# Tuning an antibody Fv against an HTH cro/C1-type domain protein

Our target is an HTH cro/C1-type domain-containing protein from Desulfovibrionaceae: MQYCEPVHTITPTRQDRCRAWLIERRIVFKDLAADAGMSKTTLSNIIAGRRATPDHIRNLIALGVPAELLPEPREPGKPGPKRRSRIRQS

Our starting Fv, numbered sequentially along each chain: VH: EVQLVQSGAEVKKPGESLRISCKGSGYNFTRGFITWVRQMPGKGLEWMGRILPINSKTNYSPSFQGHVTISADKSISTAYLQWSSLKASDTAMYYCARYGYDGSGYSTYWGQGTLVTVSS VL: DIQMTQSPSSLSASVGDRVTITCRASQSIDNSLNWYQQKPGKAPKLLIYAASYLQSGVPSRFSGSGSGTDFTLTISSLQPEDFATYYCQQKGDDGGYTFGQGTKVEIK

Structure prediction before any mutation:
């Protein structure tokens, strides 16, 4: 009988929680991006934490996206917060 | 209990200026857009433009760019639609509406409308 | 610019009838399409957003379908309070809207 290693507990990242929040509310991604004054690619980068432009974050919060689901605002060219390692689901 | 209350009906002459208002209550006015919609008598709905009150950024329909001014005063939770010189063709019902992506997803709340009549 | 063609412009139907209203976009808009109801003397009311998602408090006899360019609003069993004009609305990439011309539904 082959031993199976235990599956690691999956902890949703902030990005995962943000995407779930949008899906649960049936928010059209491109419409949110357009309303926030950004491209879909920029919105994806913001949610992932690859970008955290203060004006973009402020617009998303003004549109109703919870601040805790968005990265901490940071000026372009400043180091971003350390990203937590993600445990793969599947 | 989100409410948008618009200013009362107006009877004006061509060439006069006018500003109508849309006051929001029951929510954080700086969140979400205020949009303006025209409905000429017996006609359909026409989107005029919008404003995001927190930063006063506006977008206008090409059909209304340069003809009207949309503004907001967030300190009194009020948005405005303004004409510097009315025309008879401005006779219409004007609605304001608020929309955003808050707790229940996409949502809209509408004012009761302001009838503007422009005639000699 | 995206143009929205709504049809029919008007229709008459009896209570209990199935009513179908269509909206066609001049190019693909994915599911960025809303449906509104407007009764005489009243502000419009959002019925359906994102082509198929029924708003809270809207009766289940209303449904929306379609994506891309062709969209349908269906009322499965028309009621007397459904006498109204119905509008589709497309959301543009610039954050603006385009309304269809409207469909007036008259109850016999």
């Amino acid at each position: 009988m082959q031993y199976c290693e235990p599956v690691h507990t999956i902890t949703p990242t902030r990005q995962d929680r943000c995407r779930a929040w949008l899906i649960e509310r049936r928010i059209v991604f491109k419409d949110l991006a357009a309303d926030a004054g950004m491209s879909k690619t920029t919105l994806s980068n913001i949610i992932a934490g690859r970008r955290a432009t203060p004006d973009h974050i402020r617009n998303l919060i003004a549109l109703g996206v919870p601040a805790e689901l968005l990265p901490e605002p940071r000026e372009p060219g400043k180091p971003g917060p350390k990203r937590r390692s993600r445990i793969r689901q599947s | 209990e989100v409410q948008l209350v618009q200013s009362g009906a107006e009877v004006k002459k061509p060439g006069e200026s006018l500003r109508i208002s849309c006051k929001g209550s029951g929510y954080n006015f700086t969140r979400g857009f205020i949009t303006w919609v025209r409905q000429m008598p017996g006609k359909g709905l026409e989107w005029m433009g919008r404003i995001l009150p927190i930063n006063s950024k506006t977008n206008y329909s090409p059909s209304f760019q340069g003809h009207v001014t949309i503004s907001a005063d967030k300190s009194i939770s009020t948005a405005y639609l303004q004409w510097s010189s009315l025309k008879a063709s401005d006779t219409a019902m004007y609605y304001c509406a608020r929309y955003g992506y808050d707790g229940s997803g996409y949502s809209t709340y509408w004012g009761q409308g302001t009838l503007v009549t422009v005639s000699s | 610019d995206i143009q929205m063609t709504q049809s029919p412009s008007s229709l008459s139907a009896s209570v209990g009838d199935r009513v179908t209203i269509t909206c066609r976009a001049s190019q693909s808009i994915d599911n960025s399409l809303n449906w509104y109801q407007q009764k005489p003397g009243k502000a419009p009311k959002l019925l359906i957003y994102a082509a198929s998602y029924l708003q809270s408090g809207v009766p289940s006899r209303f449904s929306g379908s379609g994506s891309g360019t062709d969209f349908t609003l269906t009322i499965s069993s028309l009621q007397p309070e459904d006498f109204a004009t119905y509008y589709c609305q497309q959301k543009g990439d610039d954050g603006g809207y385009t309304f269809g011309q409207g469909t007036k539904v008259e109850i016999k």

Every structure and effect we discuss comes from a computer prediction, and none has been measured.

## Candidate 1

We begin with heavy-chain F33Y and light-chain S32F/Y53F, and predicted affinity is sharply reduced. Light-chain Ser32 hydrogen-bonds to target Lys30 and Asp31, whereas phenylalanine can only lean against them. Light-chain Phe53 moves from target Arg26 to Val28. Heavy-chain Tyr33 loses touch with target Asp35, as do heavy-chain Arg50 and Tyr99. Losing these polar contacts probably hurts.

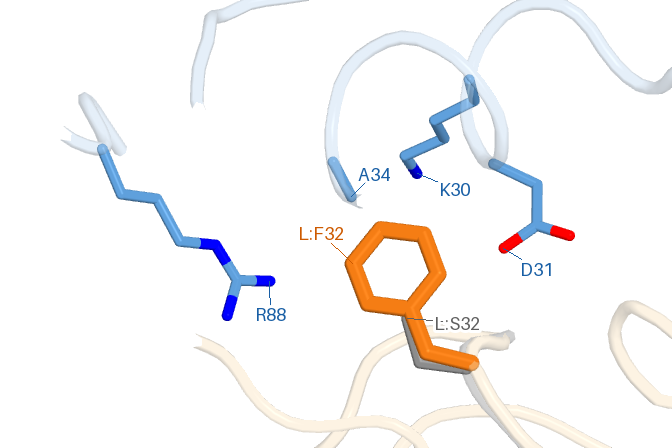
Light-chain S32F near target Lys30, Asp31 and Ala34, with the old side chain gray, the new one orange and the target blue. Each close-up shows one of several predicted models, with close polar atoms joined by dashes; the description keeps to bonds found in a majority of the models.

## Candidate 2

By the model's reckoning, heavy-chain Y99K/Y101I with light-chain D30W is a weaker binder than the current lead, still our starting design. Both original tyrosines, in CDR-H3, hydrogen-bond to target Asp35. Neither replacement does, although Ile101 finds greasy company in target Trp21, Ile27 and Leu63. Light-chain Trp30 gives up the contact with target Lys30.

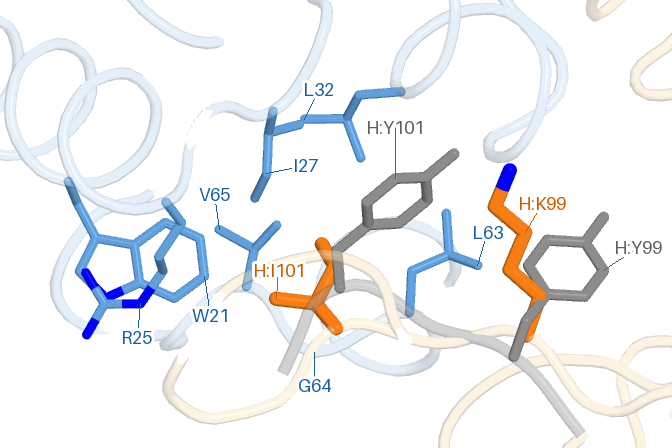
Heavy-chain Y101I and Y99K near target Trp21, Ile27, Leu32 and Leu63.

## Candidate 3

Heavy-chain R31S/G100F/G105S against the current lead: a large predicted advantage to the lead. Ser31 still meets target Ala62, Ser105 contacts nothing consistently, and Phe100 reaches target Leu63 and Gly64. But heavy-chain Tyr99 loses its hydrogen bond to target Asp35, and light-chain Asp30 and Ser32 release target Lys30. Perhaps the larger CDR-H3 residues disturb the fit.

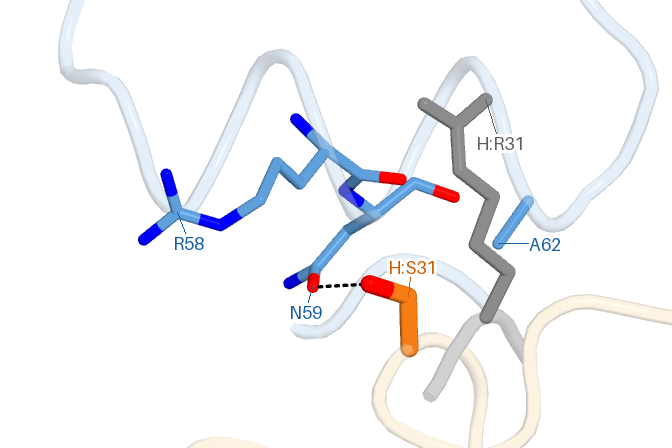
Heavy-chain R31S near target Arg58, Asn59 and Ala62.

## Candidate 4

Introduced into CDR-L3, light-chain G92S/G95R is a predicted setback for binding. The glycines only skim the target around Ala34, and their replacements make no lasting contact. Next door, light-chain Asp93 loses its salt bridge to target Lys30, so the cost may come from reshaping the loop.

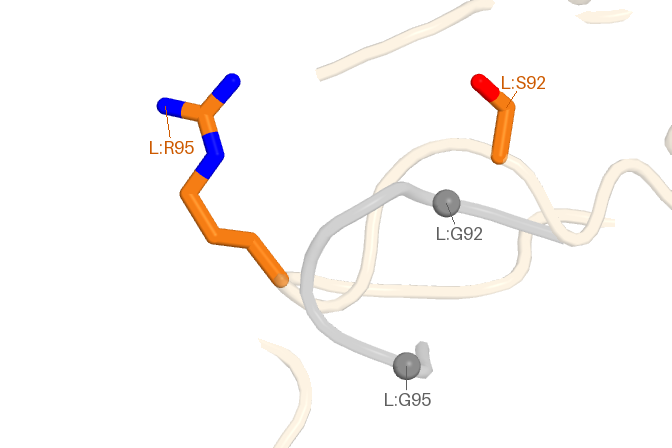
Light-chain G95R and G92S, with no target residue close enough to draw.

## Candidate 5

The computed affinity of heavy-chain R50L/Y101H comes out far behind the current lead's. Both mutations remove a partner of target Asp35: Arg50, in CDR-H2, supplies a salt bridge, and Tyr101 a hydrogen bond plus extensive packing. The model cannot place this candidate reliably, so we can't say what the replacements touch.

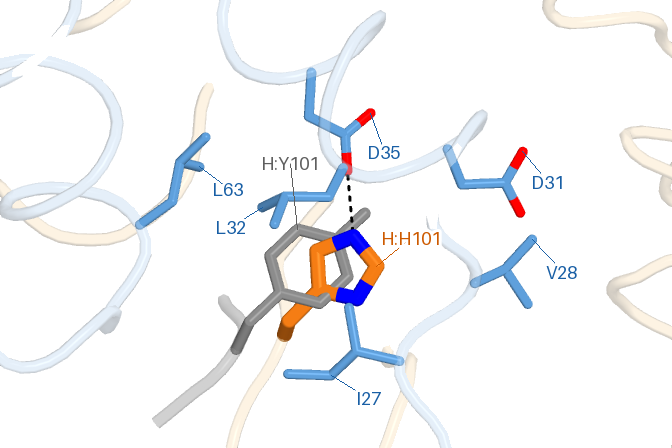
Heavy-chain Y101H with target Ile27, Leu32, Asp35 and Leu63.

## Candidate 6

With heavy-chain F33Y/N55T, predicted affinity drops steeply. Tyr33, in CDR-H1, keeps phenylalanine's contacts with target Asp35 and Leu63 and adds a hydrogen bond to the Asp35 backbone. However, Thr55 fails to reproduce asparagine's bond to target Asn59, and heavy-chain Tyr99 releases target Asp35. Notice that both Tyr33 candidates fare badly, though neither tests it alone.

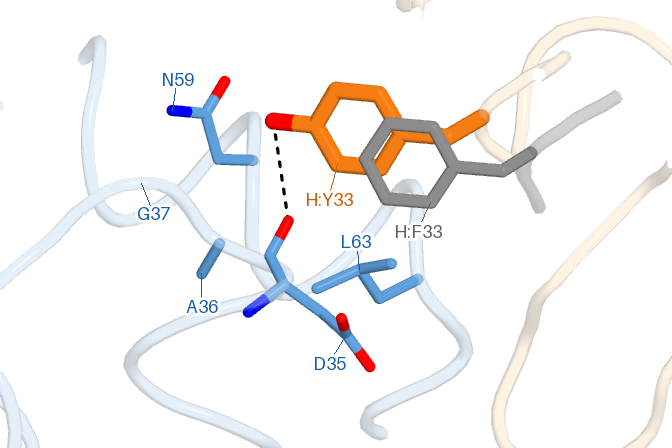
Heavy-chain F33Y near target Asp35, Asn59 and Leu63.

## Candidate 7

The model rates heavy-chain R31I/G100Y a weaker binder than the current lead. Ile31 rests against target Ala62 as arginine does, and Tyr100, for all its bulk, only grazes target Leu63, like glycine. The contacts don't explain this loss.

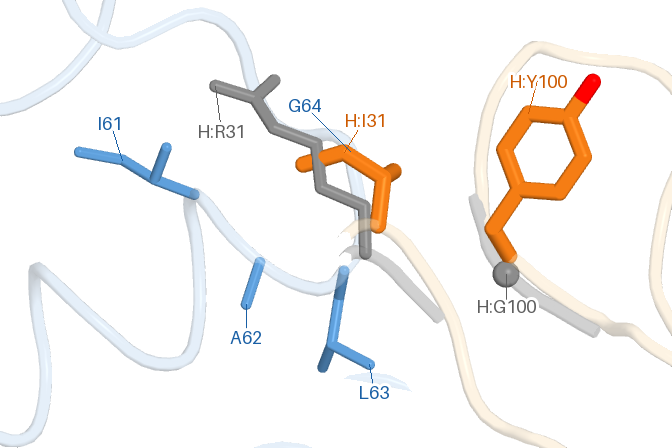
Heavy-chain R31I and G100Y near target Ala62, Leu63 and Gly64.

## Candidate 8

Heavy-chain G100I with light-chain K91R against the current lead: predicted advantage to the variant. Ile100 settles against target Leu63 and Gly64, where glycine offers almost nothing. Light-chain Arg91 preserves lysine's contact with target Asp31 and salt bridge to Asp35. Heavy-chain Ile54 also engages target Arg58 and Ala62, while heavy-chain Arg31 and Tyr99 lose their contacts. Better nonpolar packing may help, though we can't separate the mutations. We carry both forward in our new lead.

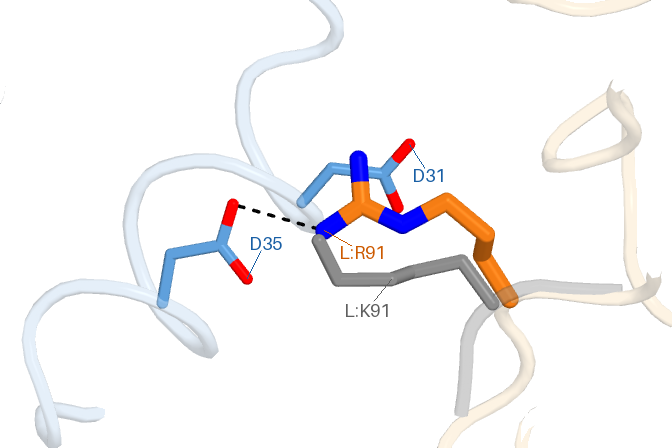
Light-chain K91R with target Asp31 and Asp35.

## Candidate 9

Heavy-chain I54V/G103E with light-chain D93E is predicted to be a roughly neutral change. Val54 keeps isoleucine's contacts with target Arg58 and Ala62, and light-chain residue 93 stays marginal. Heavy-chain Glu103 gains a salt bridge to target Arg25 with no net reward, perhaps because water competes for such charges. The lead stays.

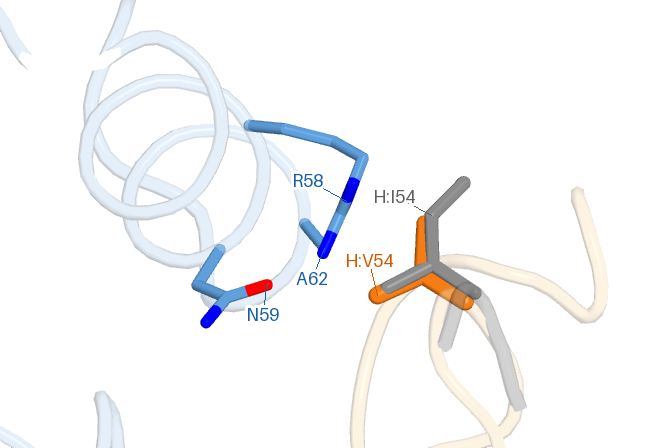
Heavy-chain I54V near target Arg58, Asn59 and Ala62.

## Candidate 10

For heavy-chain G32A/L52V/I54M, modelled affinity falls well behind the current lead's. Ala32 retains the backbone hydrogen bond to target Ala62, but Met54 loses its hold on that alanine, and the shorter Val52 no longer brushes target Leu63. Heavy-chain Arg50 loses its salt bridge to target Asp35, and heavy-chain Asn55 its bond to target Asn59. CDR-H2 seems sensitive to side-chain shape.

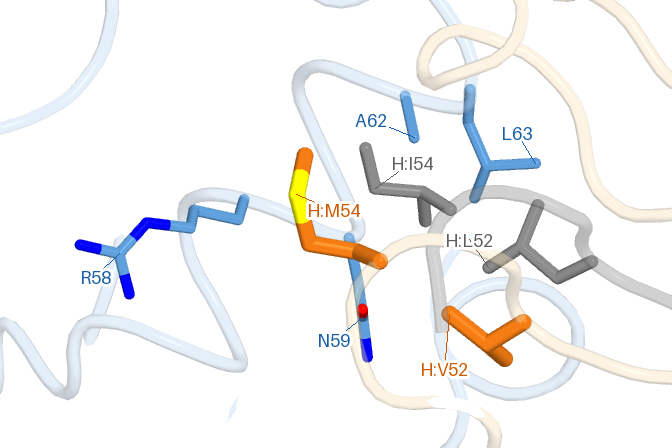
Heavy-chain I54M and L52V near target Arg58, Asn59, Ala62 and Leu63.

## Candidate 11

After heavy-chain Y101L and light-chain Y49S/Y53D, predicted affinity is greatly reduced. Leu101 keeps the backbone bond to target Leu63 but loses tyrosine's contacts with target Leu32 and Asp35. In the light-chain framework, Ser49 abandons Tyr49's contacts with target Arg25 and Arg26. Light-chain Asp53 forms a salt bridge to that Arg26, apparently too little to compensate.

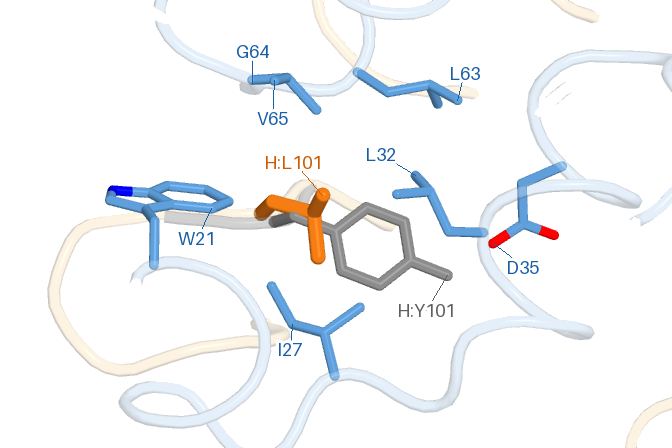
Heavy-chain Y101L near target Ile27, Leu32, Asp35 and Leu63.

## Candidate 12

By the model's reckoning, heavy-chain F33L/D102E with light-chain R91K binds about as well as the current lead. Leu33 covers target Asp35 and Leu63 as phenylalanine does, and Glu102 loses only glancing contacts. Light-chain Lys91 keeps the salt bridge to target Asp35, suggesting that either positive side chain can serve there. We keep none of these mutations.

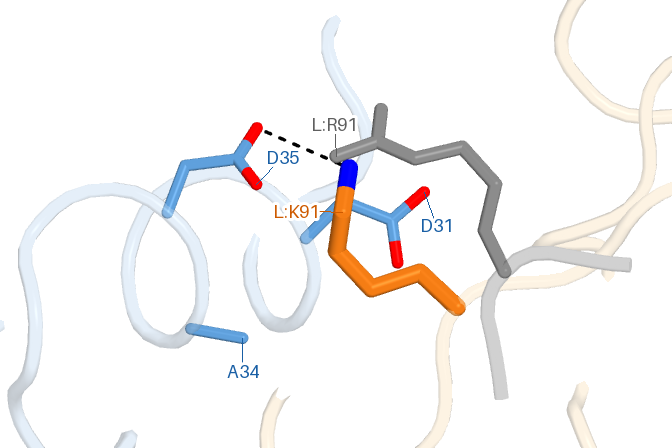
Light-chain R91K near target Asp31, Ala34 and Asp35.

## Candidate 13

Heavy-chain T30W/Y101V with light-chain Y97H against the current lead: the lead is predicted to win by a wide margin. Trp30 and His97 lose even their predecessors' faint contacts. Val101, with no hydroxyl, cannot bond to target Asp35, though heavy-chain Tyr106 now does. The binder shifts, breaking the backbone bond between heavy-chain Gly32 and target Ala62.

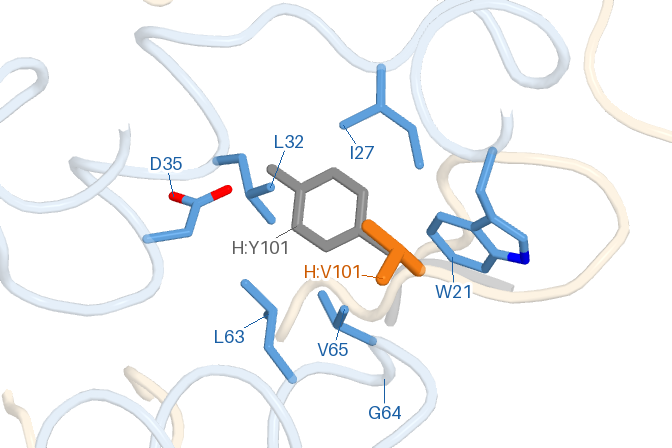
Heavy-chain Y101V near target Trp21, Ile27, Asp35 and Leu63.

## Candidate 14

Heavy-chain F33L/T108S with light-chain Y53S is a predicted improvement for binding. Leu33 again keeps target Asp35 and Leu63, light-chain Ser53 still meets target Arg26, and heavy-chain residue 108 stays clear of the target. Around them, heavy-chain Leu52 closes onto target Leu63, and heavy-chain Arg50 bonds to the backbone of target Ala34 and Asp35. The smaller leucine may let these neighbors settle, but it also appears in candidate 12's tie, so we can't credit it alone. All three mutations enter the new lead.

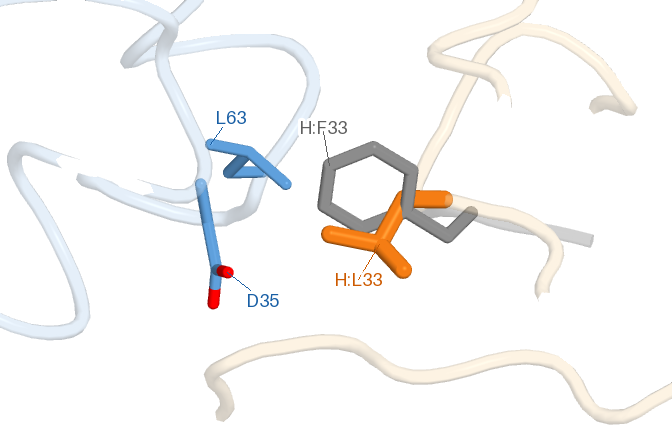
Heavy-chain F33L with target Asp35 and Leu63.

## Candidate 15

With heavy-chain G32R/Y106N and light-chain Y49L, computed affinity comes out far behind the current lead's. Arg32 loses glycine's backbone bond to target Ala62, possibly through crowding. Light-chain Leu49 has no hydroxyl for the backbone of target Arg25 and hardly reaches Arg26. Heavy-chain residue 106 is peripheral before and after.

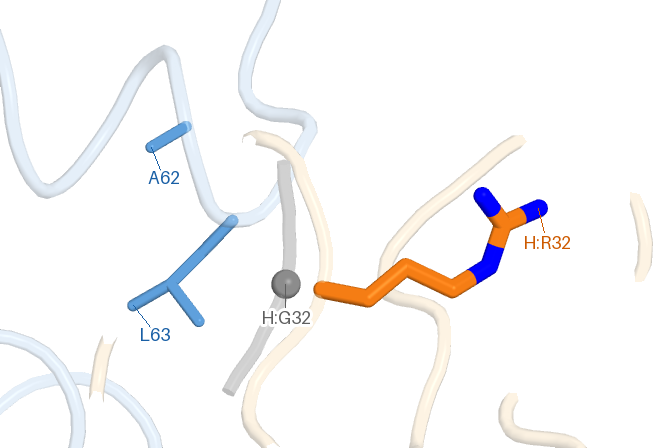
Heavy-chain G32R near target Ala62 and Leu63.

## Candidate 16

Heavy-chain N55L with light-chain R91V cuts predicted affinity severely. In the current lead, Asn55 hydrogen-bonds to target Asn59, and Arg91 forms salt bridges to target Asp31 and Asp35. Hydrocarbon side chains can do neither, a plausible cause, although the candidate's modelled position is too uncertain to interpret.

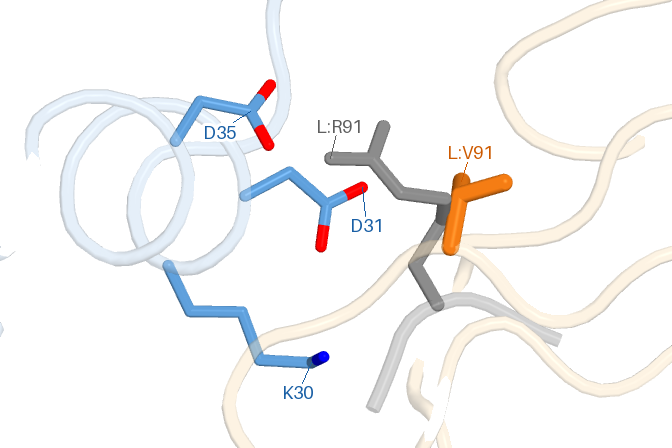
Light-chain R91V, laid onto the earlier design's pose, near target Lys30, Asp31 and Asp35.

## Candidate 17

The model judges heavy-chain R31M/L52F/G105E a much weaker binder than the current lead. Met31 loses arginine's bond to the backbone of target Ile61, and Glu105 finds no partner. Phe52 leaves target Asn59 and Leu63 for Gly37, while heavy-chain Arg50 and Asn55 lose bonds to target Asp35 and Asn59, respectively. The ring may fit poorly where leucine sits.

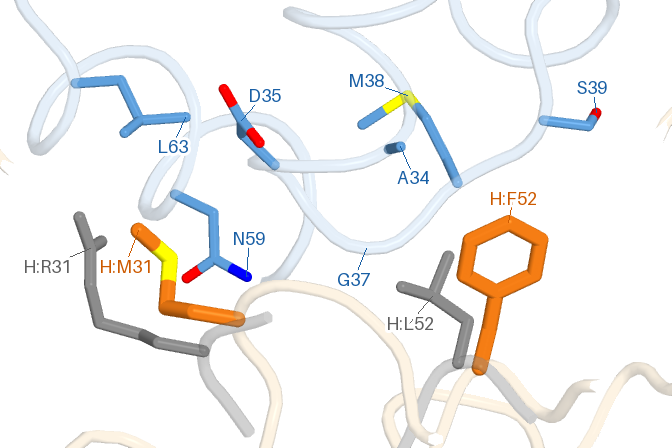
Heavy-chain L52F and R31M near target Asp35, Gly37, Asn59 and Leu63.

## Candidate 18

Heavy-chain R31K with light-chain G92S/Y97V against the current lead: roughly a tie in predicted binding. Lys31 preserves the bond to the backbone of target Ile61, and Ser92 remains marginal. Val97 drops tyrosine's hydrogen bond to target Asp35, which therefore looks dispensable here. The lead stands.

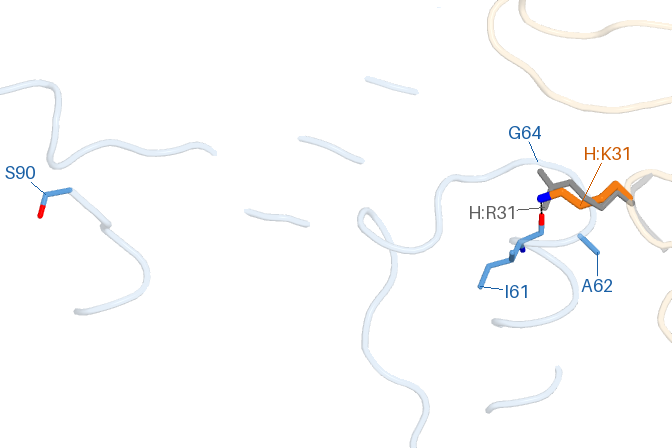
Heavy-chain R31K near target Ile61, Ala62 and Gly64.

## What this target wants

Our best design is candidate 14, carrying heavy-chain F33L/G100I/T108S and light-chain Y53S/K91R. It has a confidently modelled interface and is predicted to bind far better than the start.

Its sequence: VH: EVQLVQSGAEVKKPGESLRISCKGSGYNFTRGLITWVRQMPGKGLEWMGRILPINSKTNYSPSFQGHVTISADKSISTAYLQWSSLKASDTAMYYCARYIYDGSGYSSYWGQGTLVTVSS VL: DIQMTQSPSSLSASVGDRVTITCRASQSIDNSLNWYQQKPGKAPKLLIYAASSLQSGVPSRFSGSGSGTDFTLTISSLQPEDFATYYCQQRGDDGGYTFGQGTKVEIK

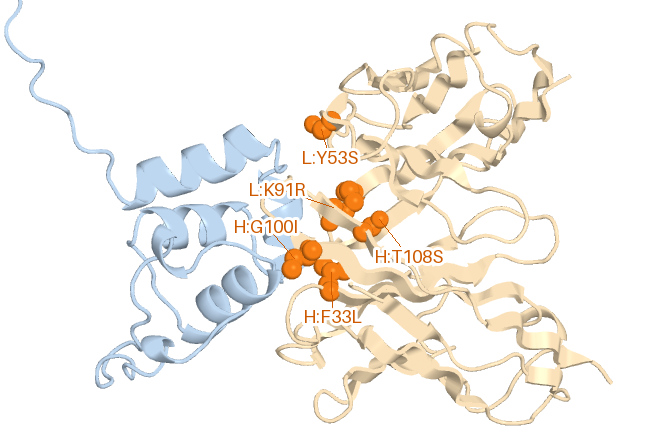
The final complex, with the target pale blue, the binder pale orange and the changed side chains as orange spheres.

Remembering that every mutation comes with companions, what do the predictions favor? First, positive charge and hydrogen-bond donors around target Asp31 and Asp35: arginine or lysine at light-chain 91, light-chain Ser32, and heavy-chain Arg50 and Tyr101. That tyrosine also lies against target Ile27, Leu32 and Leu63, and every candidate replacing it falls behind.

Second, they favor medium-sized aliphatic residues around target Ala62 and Leu63: heavy-chain Leu33, Leu52, Ile100, and isoleucine or valine at 54. Candidates with tyrosine at heavy-chain 33, or an aromatic ring at 52 or 100, all do worse.

Third, they favor keeping the surrounding hydrogen bonds: heavy-chain Gly32 to target Ala62, heavy-chain Asn55 to target Asn59, light-chain Tyr49 to target Arg25, and arginine or lysine at heavy-chain 31 to target Ile61. Avoid trading these for hydrophobic bulk, and don't count on an extra salt bridge to target Arg25 or Arg26 to raise predicted affinity.